Interviewer: The target is a DUF5335 family protein from an unclassified Colwellia.

Target sequence: MTKYEIEPFNWQYLLNQLSIELENKTIHVEIIGESIGDLFKARDMTLIELIYDNKKDTVKIVCDHLVHLIKSPLTISFQQDQGVMNAIEILDDNVKKNVVKFKDPFLVPRP

Starting nanobody, numbered sequentially: EVQLVESGGGLVQAGGSLRLSCVASGITISDRKMAWYRQPPGNERDWVATIYKTITVAADSVKGRFTVSRDNAKNTLYLQMNSLEPEDTATYYCWDQGLQIWGQGTLVTVSS

Computed backbone of the complex, before any changes:
Amino acid sequence: MTKYEIEPFNWQYLLNQLSIELENKTIHVEIIGESIGDLFKARDMTLIELIYDNKKDTVKIVCDHLVHLIKSPLTISFQQDQGVMNAIEILDDNVKKNVVKFKDPFLVPRP
Amino acid sequence: EVQLVESGGGLVQAGGSLRLSCVASGITISDRKMAWYRQPPGNERDWVATIYKTITVAADSVKGRFTVSRDNAKNTLYLQMNSLEPEDTATYYCWDQGLQIWGQGTLVTVSS
């Protein structure tokens, strides 16, 4: 599994493009503490929107039963396995990993 | 006018250490989200480390070897680089998230 870190300058563009490709896909959301392990899990959510707003410095994840805001993210990365993207990882300002896992991983062209 | 000016780059042998500075003018950098990036010769720019308030994070490739810090009194961001390897050879850039601006870069060359 390979982790590809997204240059912060391109977060808004890349997440907005990815949101279009991921609309209505089934996802899982996990929040993982640095020393504590899994802090939160939501499974089988339908993704509606995944965006980063440069001006607010906020990632917004909207699902059918969840709205999750991540303020002042430190890193955003893709996780790939054998060339197929299966997750997005967002490190928040409390150094917790907010992981969006795709139930059906897919091949996403690089922009 | 806001400027970020990097310095402290140079030639160093593998295993050595180097400290880079990024002096800001035109803004006060305390509590701002700022980062170091690097561009190896002939390659794309890579994220190195970020500081926000007092929290720091580093890329896995440099974790444990590189430390980002900030001196608010000097309005300066630092990158302490230890246990340098030839793969760390790159131009290193300072970046400010709020203004989306870069410095001019400082070249670090690590010889074997």

Designer: All structures and outcomes here are computed predictions, not measurements.

Interviewer: What does I55L in the binder's CDR2 do?

Designer: It ranks higher than the start and is carried forward. Isoleucine only grazes the target's L74, D93 and V95, whereas leucine packs against L74 and D93. Branching farther from the backbone may suit this surface better.

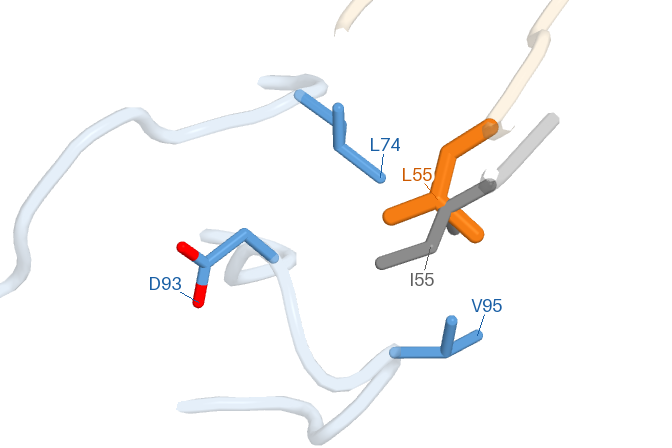
I55L beside target L74, D93 and V95, with the old side chain gray, the new one orange and target residues blue. The close-ups each come from a single predicted structure, whose polar contacts are dashed; the discussion ignores those that don't recur across predictions.

Interviewer: What about A58M and A59K in CDR2, with Q97H and Q100F in CDR3?

Designer: This mutant ranks better and becomes the best design so far. Q97 touched the target's N54 backbone and D57, while H97 packs against target W11 and hydrogen-bonds to target Y52 and D57. F100 rests on target F9 and N54, which glutamine only brushed. M58 and K59 hardly reach target E5. The rings plausibly add a closer fit, but this mutant alone cannot assign credit.

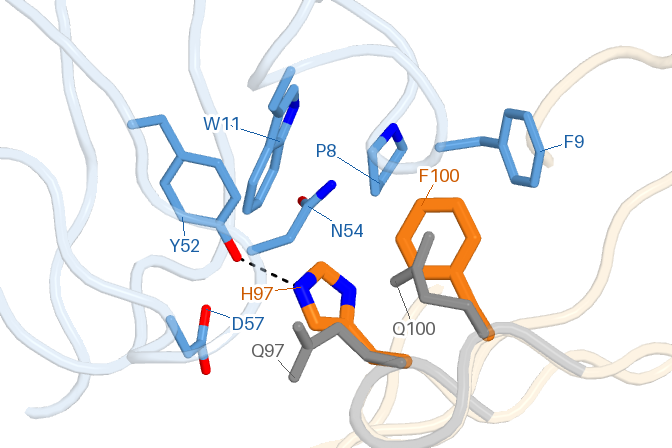
Q97H and Q100F with target P8, F9, W11, Y52, N54 and D57.

Interviewer: And W95M, in CDR3?

Designer: It ranks far below the best design so far. Tryptophan lies against the target's P8 and F9, and with methionine the model finds no reliable binding position. A flexible chain probably cannot replace that broad, flat ring.

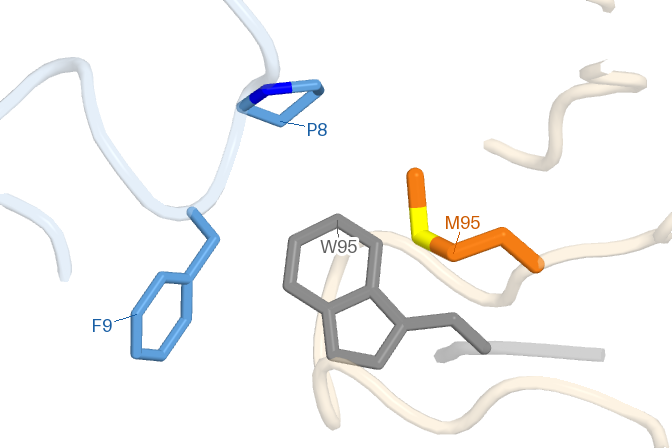
W95M with target P8 and F9.

Interviewer: What happens with F100Q?

Designer: The model finds it much less likely to bind. Glutamine only skims target F9 and N54, and the binder's framework Y37 loses its hydrogen bond to target E7. This lone reversal shows that F100 matters in the current design, which keeps it.

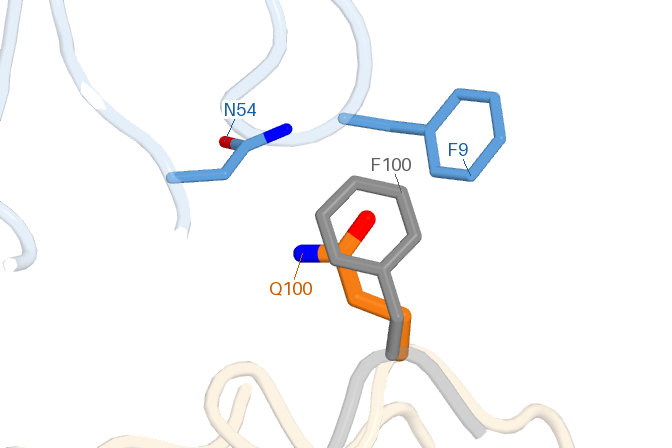
F100Q with target F9 and N54.

Interviewer: How about K33N, T50I, L55F and H97Q together?

Designer: They rank far worse, and no dependable complex emerges. K33, in CDR1, had formed a salt bridge with target D57 and a hydrogen bond to the target's P73 backbone. Asparagine is shorter and uncharged, but H97's hydrogen bonds and L55's packing are also at stake, so the cause is unresolved.

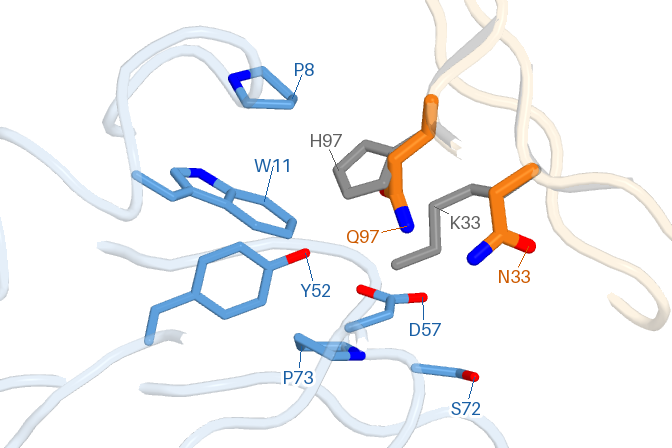
H97Q and K33N, laid onto the earlier design's pose, with target P8, W11, Y52, D57, S72 and P73.

Interviewer: And Y52F, V57T, H97F and F100L in the binder?

Designer: The set is predicted to be very harmful, leaving the placement uncertain. Phenylalanine lacks the polar groups that let binder Y52 hydrogen-bond to target S72, and H97 to target Y52 and D57. Threonine brings a hydroxyl where binder V57 packed against target L74 and T75, and position 100 loses its ring. Any of these could contribute.

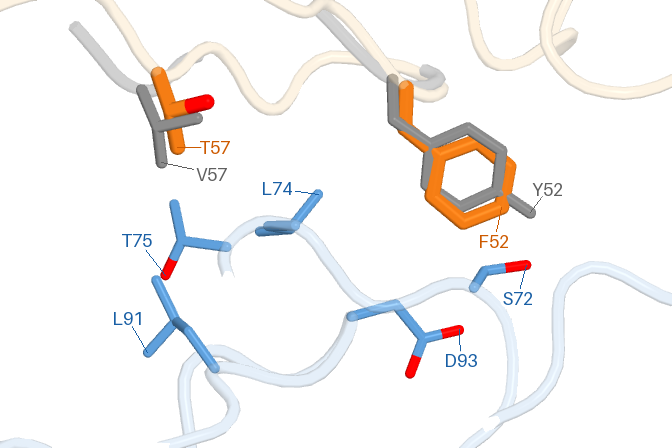
Y52F and V57T with target S72, L74, T75, L91 and D93.

Interviewer: What does F100G do?

Designer: It ranks much lower. Without a side chain, position 100 has no lasting contact with the target. Binder Y37 also loses its hydrogen bonds to target E7 and the F9 backbone, suggesting a wider shift in the interface.

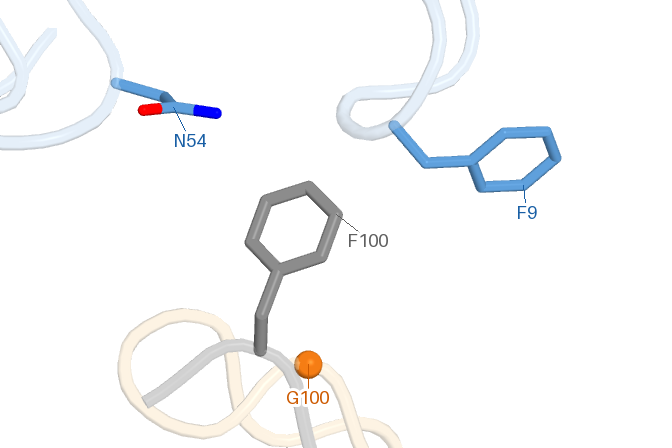
F100G with target F9 and N54.

Interviewer: And F100L by itself?

Designer: That also ranks far worse. Leucine still packs against target F9 but misses N54, and Y37 loses the same hydrogen bonds. A new salt bridge from binder K59 to target E5 does not compensate. Hydrophobicity alone seems insufficient here.

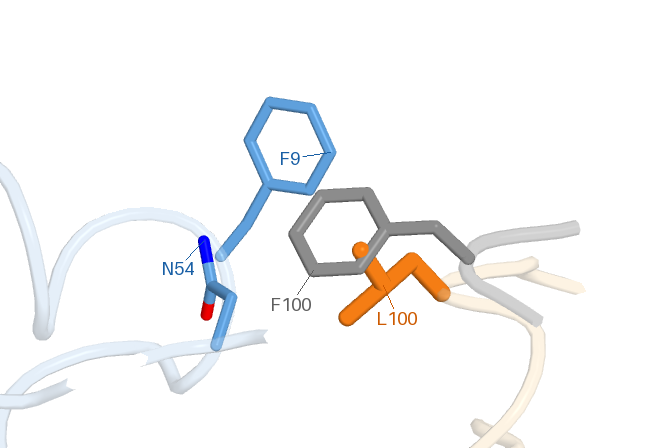
F100L with target F9 and N54.

Interviewer: What about F100Y?

Designer: It ranks lower, though less drastically. Tyrosine keeps the packing against target F9 and N54, yet binder Y37 again loses its hydrogen bonds. The extra hydroxyl may nudge the binder's position, so F100 stays.

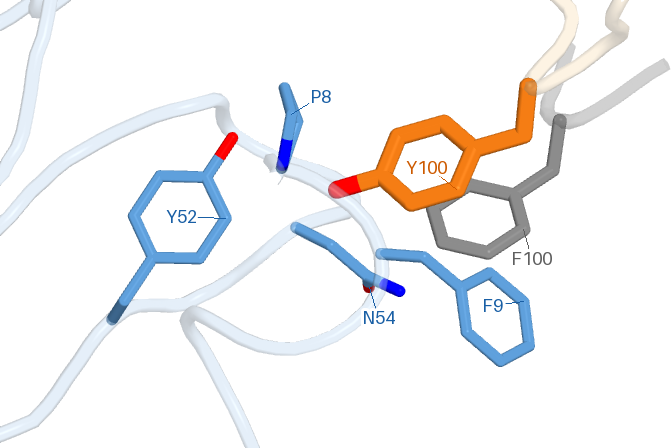
F100Y with target P8, F9, Y52 and N54.

Interviewer: How does T50L, in CDR2, fare?

Designer: It is predicted to be helpful and joins the best design so far. Threonine scarcely reached target P8, while the longer, nonpolar leucine packs against it, probably filling spare room. Elsewhere, binder H97 shifts its packing from target W11 to D57, and binder K33 and L55 stop packing against target S72 and V95, respectively.

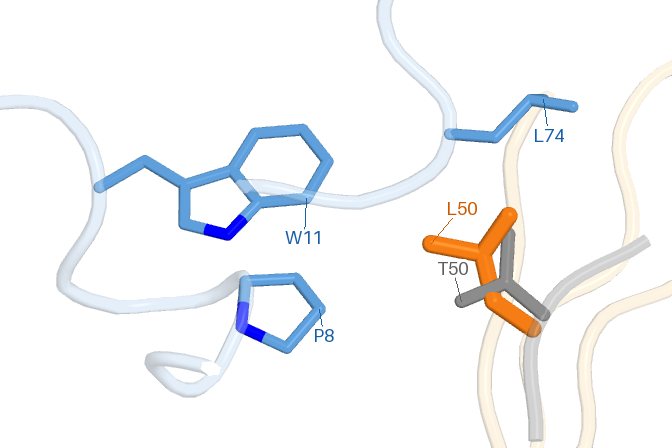
T50L with target P8, W11 and L74.

Interviewer: And K33R?

Designer: By the model, it is far less likely to bind, with no convincing arrangement. Arginine keeps the positive charge, so charge alone is not enough. Lysine's compact tip may fit between target D57 and the P73 backbone where a broad guanidinium group cannot.

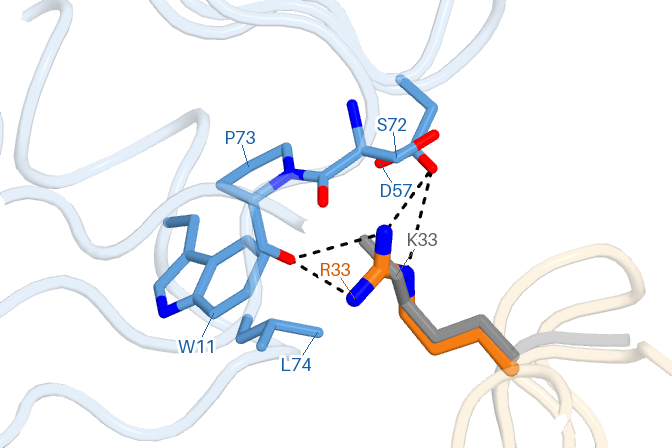
K33R with target W11, D57, S72, P73 and L74.

Interviewer: What comes of K33H, V57H, W95M and H97Q?

Designer: The mutant ranks far lower and has no well-defined placement. It gives up the lysine that pairs with target D57 and includes W95M, which was very harmful alone. It therefore says little about binder positions 57 and 97.

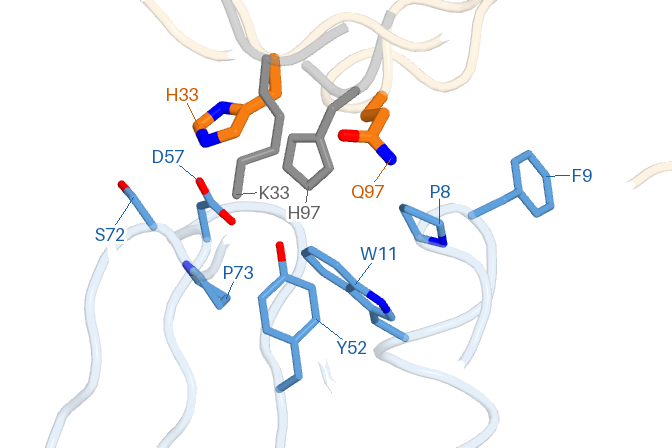
H97Q and K33H, laid onto the earlier design's pose, with target P8, F9, W11, Y52, D57, S72 and P73.

Interviewer: What about L50R?

Designer: It ranks much worse, and the model cannot settle on a complex. Leucine packed against the target's nonpolar P8 ring. Arginine probably brings too much length and charge into that space.

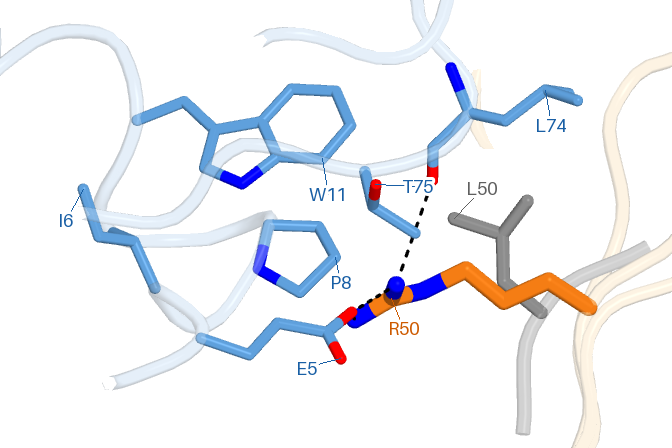
L50R with target E5, I6, P8, W11, L74 and T75.

Interviewer: And F100E?

Designer: It is predicted to be harmful. Glutamate hydrogen-bonds to target N54, as binder H97 now does, but the packing against F9 disappears. Binder D60 also sits near the like-charged target E5. The new bonds might explain why it loses less than glutamine, glycine or leucine, but that is uncertain.

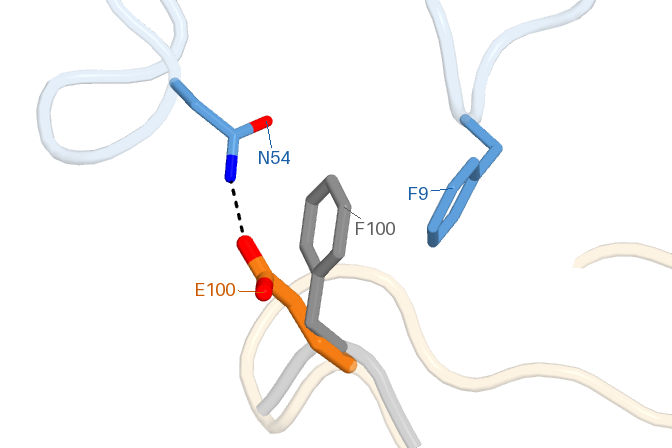
F100E with target F9 and N54.

Interviewer: How do Y52H, L55I, V57A and F100A fare?

Designer: Together they rank far worse, without a trustworthy pose. Binder Y52, L55 and V57 all packed against target L74, and F100 against target F9. Shrinking or reshaping them all probably erodes both patches, though no single mutation can be blamed.

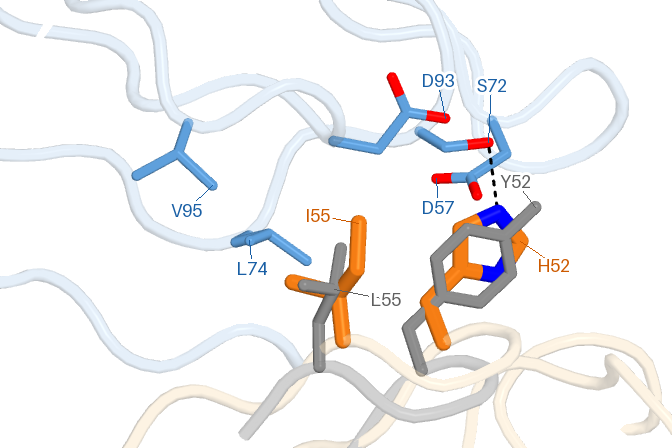
Y52H and L55I with target D57, S72, L74, D93 and V95.

Interviewer: And K33V, L50V, Y52L and V57K?

Designer: This mutant ranks far lower, and its placement is unclear. Valine cannot form K33's salt bridge and has less reach toward target P8 than L50. Leucine lacks binder Y52's hydroxyl, and lysine puts charge where V57 met target L74 and T75. Their separate effects are unknown.

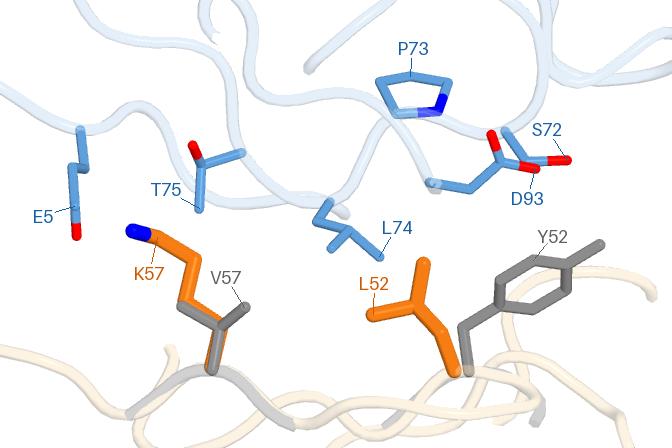
Y52L and V57K, laid onto the earlier design's pose, with target E5, S72, P73, L74, T75 and D93.

Interviewer: Which design is best overall?

Designer: The one carrying T50L, I55L, A58M, A59K, Q97H and Q100F. It ranks far above the start, with moderate confidence in its predicted interface.

Final sequence: EVQLVESGGGLVQAGGSLRLSCVASGITISDRKMAWYRQPPGNERDWVALIYKTLTVMKDSVKGRFTVSRDNAKNTLYLQMNSLEPEDTATYYCWDHGLFIWGQGTLVTVSS

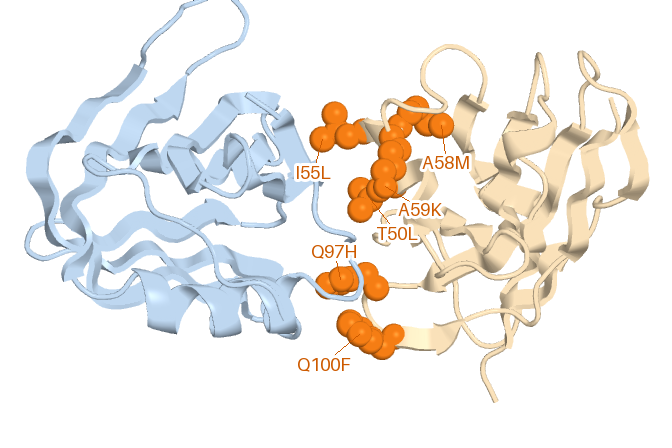
The final complex, with the target pale blue, the binder pale orange and side chains that differ from the start as orange spheres.

Interviewer: What does this target want from a binder?

Designer: The predictions favor close, largely aromatic packing around the target's P8 and F9 loop, from binder L50, W95 and F100, supported by framework Y37, W47 and W102. They also favor lysine at binder position 33, reaching target D57 and the P73 backbone.

Around target L74, leucine suits binder position 55 better than isoleucine. Binder Y52 and V57 complete that patch, with Y52 hydrogen-bonding to target S72, while H97 hydrogen-bonds to target Y52. Those three positions changed only in combinations, so their needs are less certain.

By the model, avoid arginine at binder positions 33 and 50, methionine at 95, and replacing phenylalanine at 100, even with tyrosine.